The target was the [ribosomal protein bS18]-alanine N-acetyltransferase from Ectothiorhodospiraceae, possibly a single domain of that protein. Its site centred on a strand running from H125 to R130. Around this lay other strand residues (E67, N103, F105, I145 and A147 to V149), the loop residue E102, and the helical residues E120 and R121. All structures and binding outcomes below were computed predictions, and none came from an assay.

Target sequence: MADSIGRARPMTYEDLPTVLAIEQRSVAYPWSGHIFRDCMSAGYGCFVQQQGREILGYLVVSCAAGEGTILNICVDPDWRRHGIASHLIAVAVERAEVMQAENLFLEVRPSNTAAIALYERHGFHEVGRRPDYYPAASGREDALIMARVILPGWNTP

The starting design was a 65-residue minibinder: RRRDQSARAERVGDRFEIVLRVGDRVRRYVLDARTGRADRRLLRDARHPLLRLALVWLRRTYGIR

Co-folded model of the target and the binder:
């Protein structure tokens, strides 16, 4: 399938003001700038999806000890429903493949049914749940743990 | 395919429980939370991809072998 959006590129520190502005518009409990900087300095896969001069979304994925985790994935609300989240998921899968991760995990609010449906289309399935993980307006919300296989075992038929 | 498939792993007291759903079928598996010892049904079904993923997540999250 031809991709009408530009390629994702590594995030830079100069991107952070824009990334933080998107984060604050997009989620009730945004990451701080310190969290993004920590992920970059740790060598995690930090990417922006850019088209022209605009950053449309971003991804943070860690890959260590044979496992990958999508730590943050977000699309500017003004650019939703343009296939950007799907492209960023594909970037995360490619990163996990390059890093030789066997599996890719993520955490998502159960109330985020649109994201869950998108992850399911990309081969993710529920594999666990952490009770009362996320802050919420009147208490806490569970985290739904989803995962997919990246590199199946060599002796799997 | 991915429709109606899930594995929910969680800690319940001194045990880990995994509930595998495939369509309308539900199976429950148990591991000892201290030792990670699996019940016999889990060993029987351990090649199921979702069970493998749930076990990987449990072991990493709770530090068991």
């Amino acid at each position: 399938m031809a991709d009408s959006i530009g390629r994702a590129r590594p995030m830079t520190y100069e991107d952070l003001p824009t990334v933080l502005a998107i984060e604050q518009r997009s989620v009730a409990y945004p990451w701080s700038g310190h969290i993004f900087r920590d992920c970059m300095s740790a060598g995690y896969g930090c990417f922006v999806q850019q088209q022209g001069r605009e950053i449309l979304g971003y991804l943070v994925v860690s890959c260590a000890a044979g496992e990958g985790t999508i730590l943050n994935i977000c699309v500017d609300p003004d650019w939703r429903r343009h296939g950007i989240a799907s492209h960023l998921i594909a970037v995360a899968v490619e990163r996990a493949e390059v890093m030789q991760a066997e599996n890719l995990f993520l955490e998502v609010r159960p109330s985020n049914t649109a994201a869950i449906a998108l992850y399911e289309r990309h081969g993710f399935h529920e594999v666990g749940r952490r009770p009362d993980y996320y802050p919420a307006a009147s208490g806490r919300e569970d985290a739904l743990i989803m995962a997919r296989v990246i590199l199946p075992g060599w002796n799997t038929p | 395919r991915r429709r109606d498939q899930s594995a929910r792993a969680e800690r319940v007291g001194d045990r880990f429980e995994i509930v595998l759903r495939v369509g309308d079928r539900v199976r429950r598996y148990v591991l000892d939370a201290r030792t990670g010892r699996a019940d016999r049904r889990l060993l029987r079904d351990a090649r199921h991809p979702l069970l493998r993923l749930a076990l990987v997540w449990l072991r990493r999250t709770y530090g068991i072998r």

In the starting model, the binder's first strand paired with the target strand through the backbones of A7 and A9. From the binder's second helix, L50, L53, V56 and W57 lay against the neighbouring surface, while binder R2 reached target E120 and R121. Each trial was built on, and compared with, the best design so far, called the parent.

In trial 1, the A7→Q variant was predicted to bind the target less tightly than the parent. Binder A7 had formed backbone hydrogen bonds with target E126, V127 and G128, but the variant could not be placed reliably on the target. Glutamine can make the same backbone bonds, so its longer side chain may have lacked room. A7 was retained.

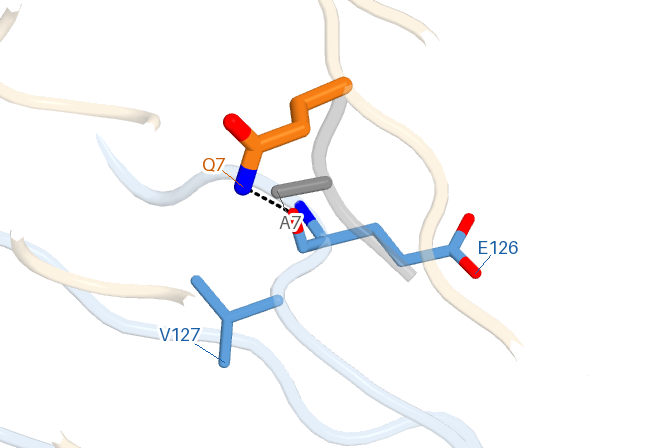
A7→Q beside target E126 and V127, with the old side chain in gray, the new one in orange and target residues in blue. Throughout, dashed lines are the polar contacts of just the one model drawn; a bond that most other predictions lack is treated as absent in the text.

With A54→S in trial 2, the binder appeared in the prediction to bind more tightly. The alanine, in the second helix, had only grazed target V127, whereas serine hydrogen-bonded to its backbone. Binder R8 also came to rest against target E126. A small hydroxyl probably suited this spot because it could satisfy an exposed backbone group with little added bulk. S54 was carried forward.

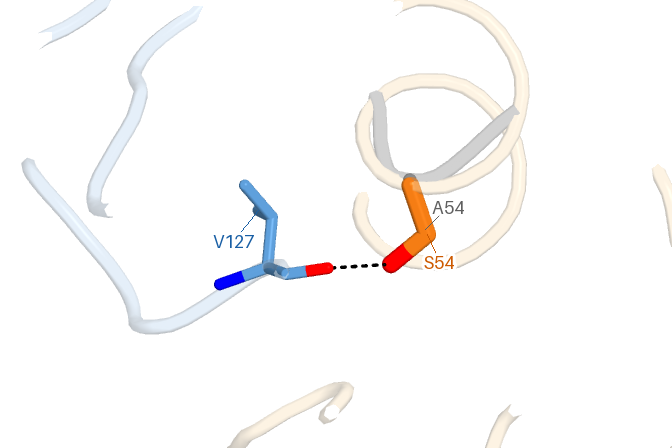
A54→S with target V127.

When L53→A was introduced in trial 3, predicted binding improved. Leucine had pressed against target N103, V127, A147 and R148, while alanine made only light contact in that area. Its helical neighbours gained instead: binder P49 met target V149, R52 formed a salt bridge with target E102, and V56 reached target E67. The leucine may have been propping the helix away from the surface. A53 joined the parent.

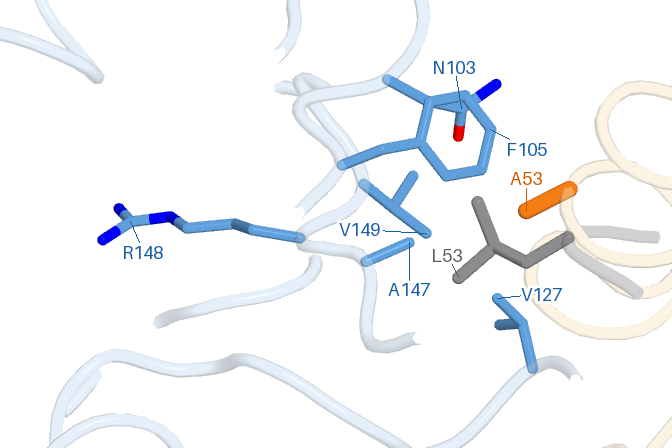
L53→A among target N103, F105, V127, A147, R148 and V149.

In trial 4, R3→Y, Q5→A and L50→I together strengthened predicted binding. In the binder's opening loop, arginine had hardly reached target H125, but tyrosine made a backbone hydrogen bond to it and lay against both it and target V149. Alanine at strand position 5 gave up glutamine's backbone bond to H125, and isoleucine in the helix kept leucine's contact with that histidine. Binder A7 gained a backbone bond with target V127, while R60 lost a hydrogen bond to target T69. The trial could not apportion credit, and all three replacements were kept.

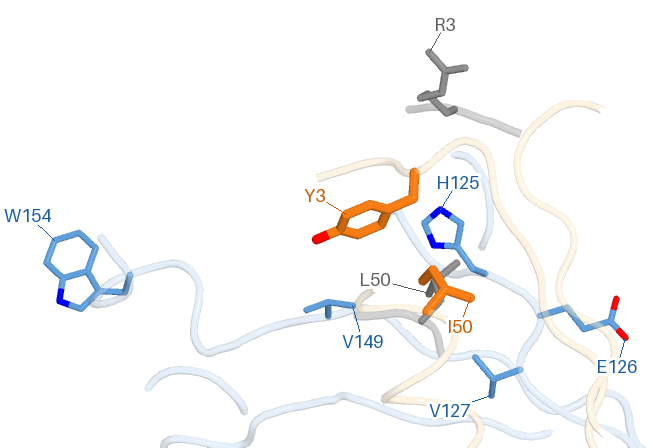
L50→I and R3→Y near target H125, E126, V127, V149 and W154.

The trial 5 variant, carrying P49→Y, R52→Q and R60→M, was expected to bind far less tightly than the parent. These helix positions had engaged target V149, E102 and E67, respectively, and the variant yielded no trustworthy arrangement. Removing positive charges beside acidic target residues could have hurt, as could a bulky ring in place of proline, but the effects were not separable. The parent stood.

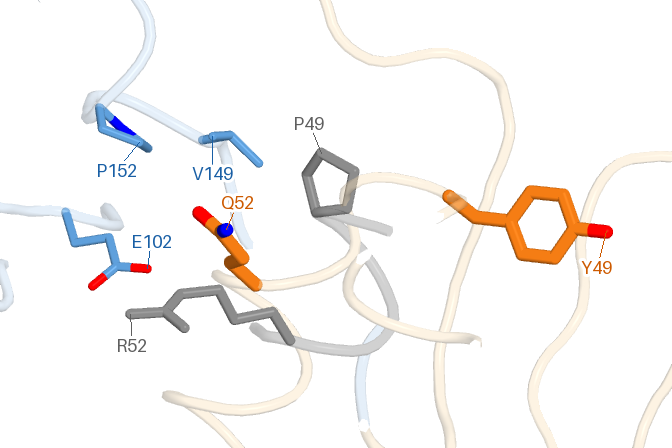
R52→Q and P49→Y laid onto the parent's pose, with target E102, V149 and P152.

With Y3→W, A9→P and V56→Y in trial 6, the modelled binder appeared to hold the target much more weakly. Tryptophan kept the contacts with target H125 but lost V149, and tyrosine at 56 touched target E67 and F105 as valine had. Proline lay against target G128 without alanine's backbone bonds to V127 and R129, and binder A7 also lost its bond to V127. Proline has no amide hydrogen to donate, making disrupted strand pairing a plausible cause, though it was not tested alone. All three were dropped.

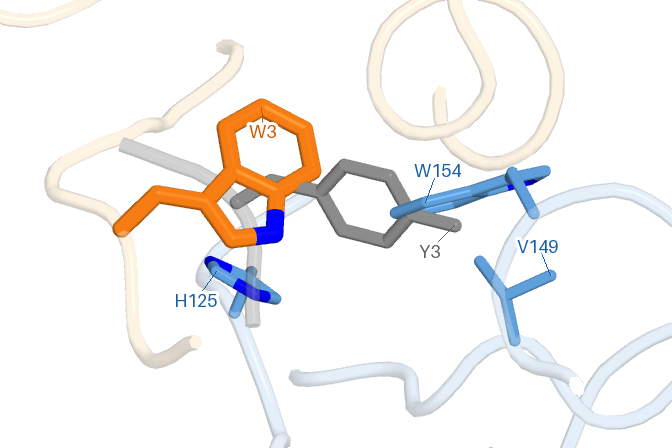
Y3→W with target H125, V149 and W154.

When T61→E was introduced in trial 7, predicted binding weakened. Threonine, late in the helix, had rested against target R130, and glutamate added a salt bridge to that contact. However, binder A9 lost its backbone bond with target V127. An exposed charge pair may have been worth less than intact strand pairing. T61 stayed.

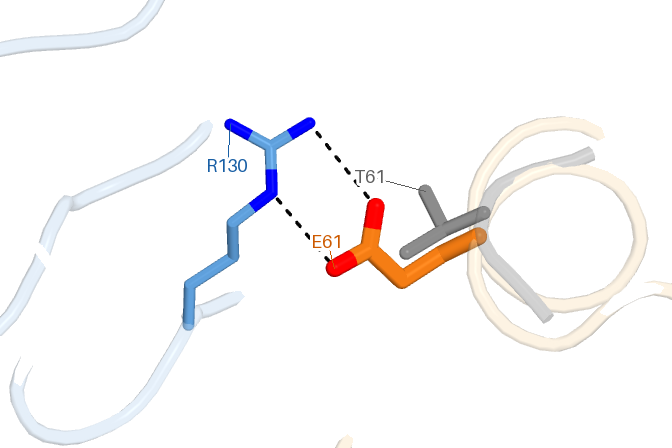
T61→E with target R130.

In trial 8, R2→I weakened predicted binding. The loop arginine had lain along target R121 and hydrogen-bonded to its backbone, whereas isoleucine merely brushed target H125. A shorter, nonpolar side chain could not supply that bond, which probably cost the loop an anchor. R2 was retained.

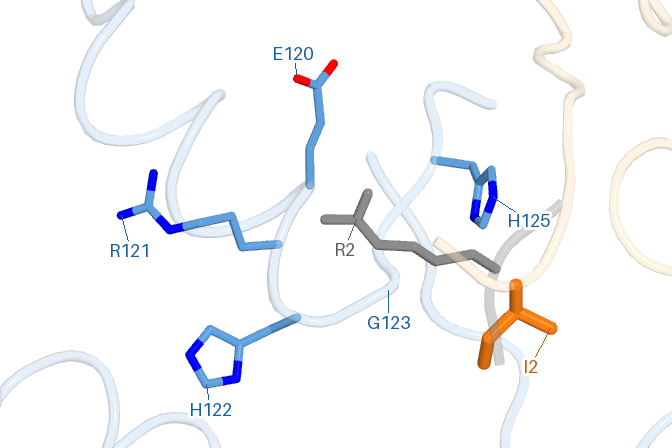
R2→I near target E120, R121, H122, G123 and H125.

In trial 9, the variant with Y3→E, S54→A and W57→Y was predicted to bind less tightly than the parent. Glutamate lost tyrosine's hold on target H125 and V149, and alanine lost the hydrogen bond to target V127. Tryptophan had spanned target F105, G128, R130 and I145; the smaller tyrosine left F105 and R130 and bonded to the backbone of R129. The binder shifted, picking up contacts with target W154 while A7 lost backbone bonds with E126 and V127. Undoing the gain of trial 2 probably contributed, but the individual costs were unknown. None was kept.

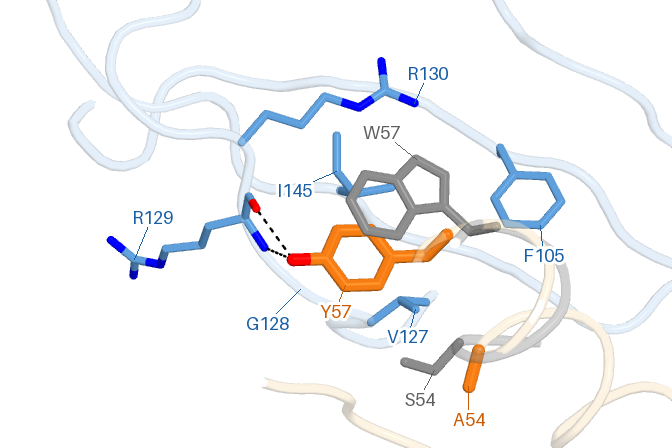
W57→Y and S54→A with target F105, V127, G128, R129, R130 and I145.

With T61→R in trial 10, the binder appeared to bind far less tightly in the prediction. Arginine still touched target R130 but placed like charges together. The binder moved, A9 again lost its bond to target V127, and binder R8 and R52 lost close packing with target R129 and E102. Since glutamate had also fared worse, a long side chain seemed unwelcome here with either charge, and repulsion probably added to the cost. T61 remained.

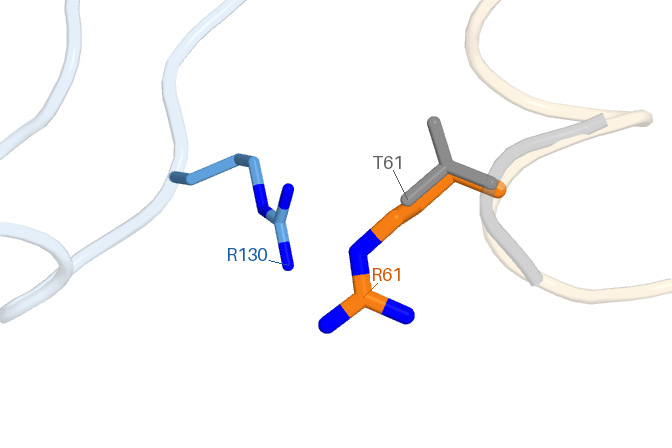
T61→R with target R130.

When A9→G was introduced in trial 11, computed binding improved. Glycine preserved alanine's backbone bonds with target V127 and R129, and the adjacent binder E10 now lay against R129 in a salt bridge. Losing the methyl group may have let the strand settle closer to the target. G9 entered the parent.

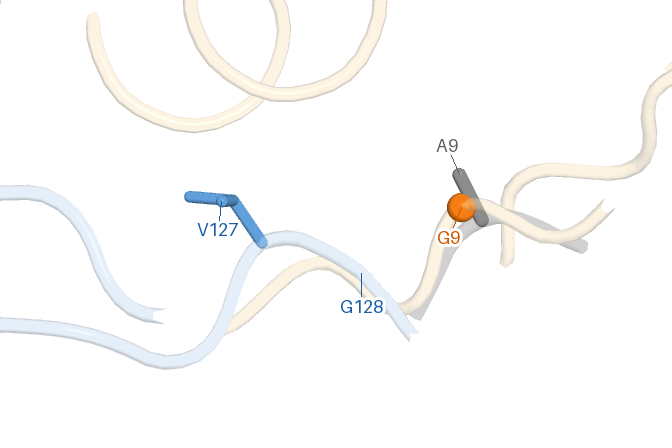
A9→G with target V127 and G128.

In trial 12, A53→R greatly weakened predicted binding. Alanine had sat lightly against target N103, F105, V127 and A147, and with arginine no dependable complex emerged. Like the leucine result, this suggested limited room, here compounded by a charge in a mostly nonpolar patch. A53 was kept.

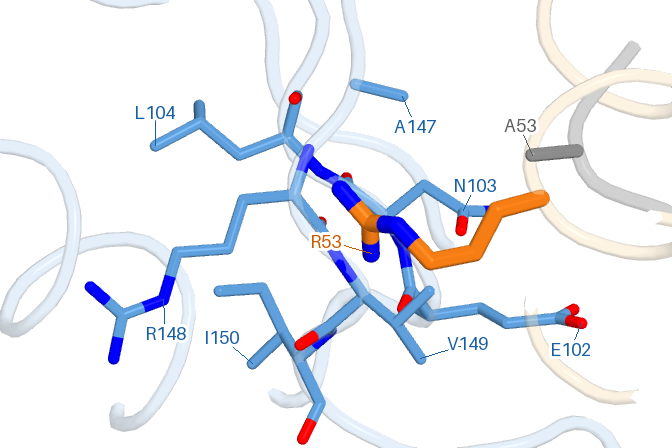
A53→R laid onto the parent's pose, with target E102, N103, L104 and A147 to I150.

In trial 13, the I50→L variant was expected to bind less tightly than the parent. Both isomers touched target H125, and leucine brought new contacts for binder A5 and A53. However, binder Y3 lost its backbone bond to H125 and its contact with target V149, and A7 lost its bond to target V127. This reversal isolated one replacement from trial 4 and suggested that isoleucine's branching helped seat the loop and strand. I50 stayed.

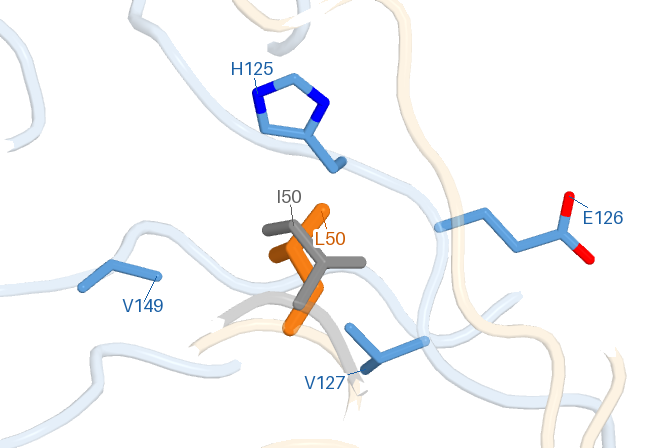
I50→L with target H125, E126, V127 and V149.

With R52→K in trial 14, the modelled binder appeared to bind about as tightly as before. Lysine maintained the salt bridge with target E102, although binder V56 lost contact with target F105. Either positive side chain seemed adequate, and the parent kept R52.

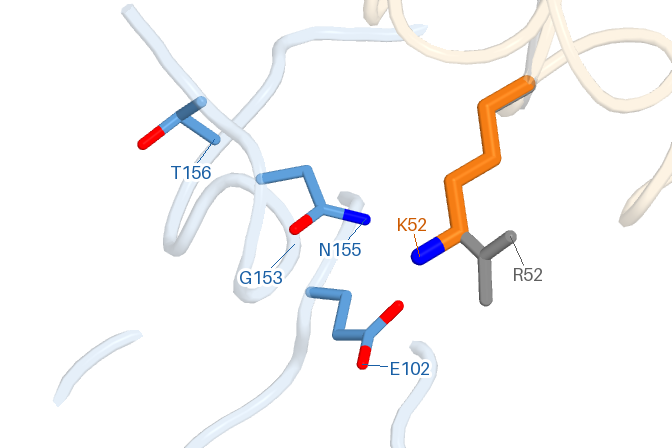
R52→K with target E102, G153, N155 and T156.

When A5→M was introduced in trial 15, predicted binding fell sharply. Alanine had only skimmed target H125, while methionine made a backbone bond to it. Binder Y3 meanwhile lost its own bond to H125 and its contact with target V149, and A7 lost its bond to target V127. The larger residue may have displaced the loop, though similar losses in trial 13 had cost less, so the contacts did not fully explain the drop. A5 was retained.

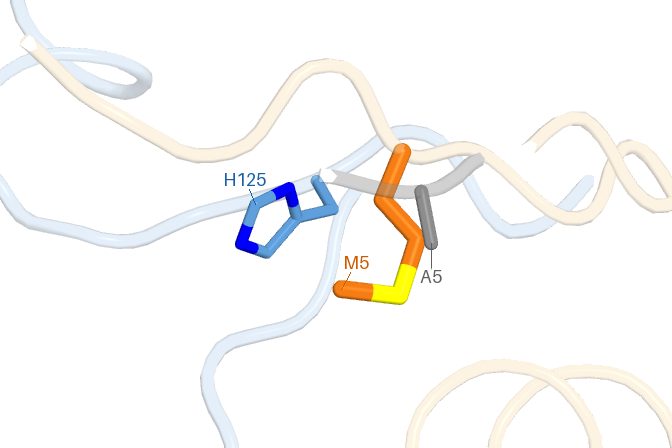
A5→M with target H125.

In trial 16, I50→S greatly weakened predicted binding. Isoleucine had lain against target H125, and the serine variant had no reliable placement. A small polar residue probably could not replace that hydrophobic support, which leucine had partly supplied. The parent was unchanged.

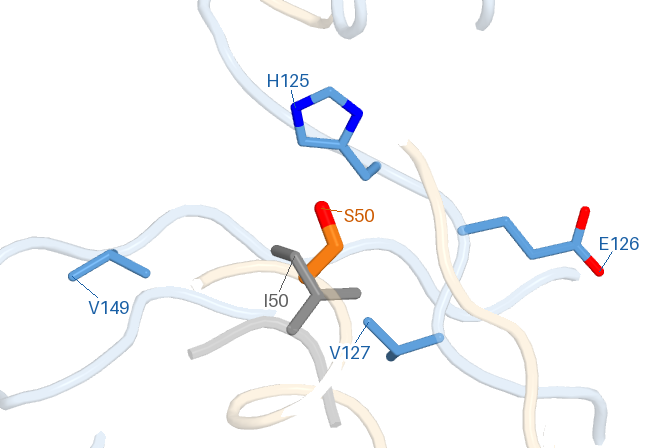
I50→S with target H125, E126, V127 and V149.

The best design overall came from trial 11 and carried R3→Y, Q5→A, A9→G, L50→I, L53→A and A54→S. It had a confidently modelled interface and was predicted to bind far better than the start.

Final sequence: RRYDASARGERVGDRFEIVLRVGDRVRRYVLDARTGRADRRLLRDARHPILRASLVWLRRTYGIR

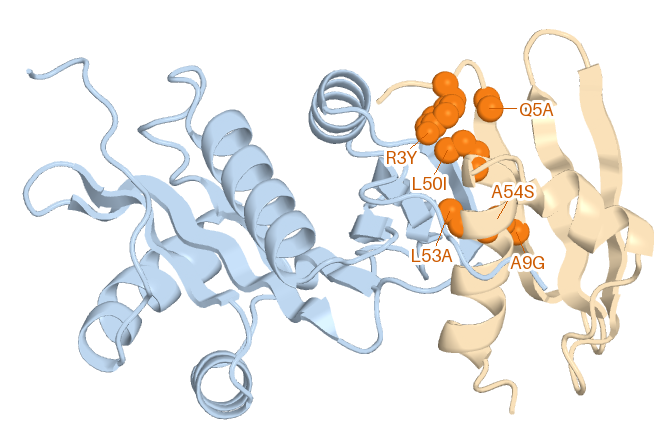
The final complex, with the target in pale blue, the binder in pale orange and side chains differing from the start as orange spheres.

For this target, the predictions favored close backbone pairing with E126 to R129, using alanine at binder position 7 and glycine at 9, with E10 meeting target R129. Around target H125, they favored isoleucine at 50 and alanine at 5, accompanied by Y3, while R2 anchored the loop to target R121. Along the helix, they favored alanine at 53, serine at 54 for the target V127 backbone, and a positive residue at 52 for target E102. W57 covered the patch around target F105 and I145, though it was never varied alone. The predictions argued against larger side chains at 5, 7 and 53, serine at 50, isoleucine at 2, long charged residues in place of T61, and probably proline in the pairing strand. New contacts did not pay when they came at the expense of that pairing.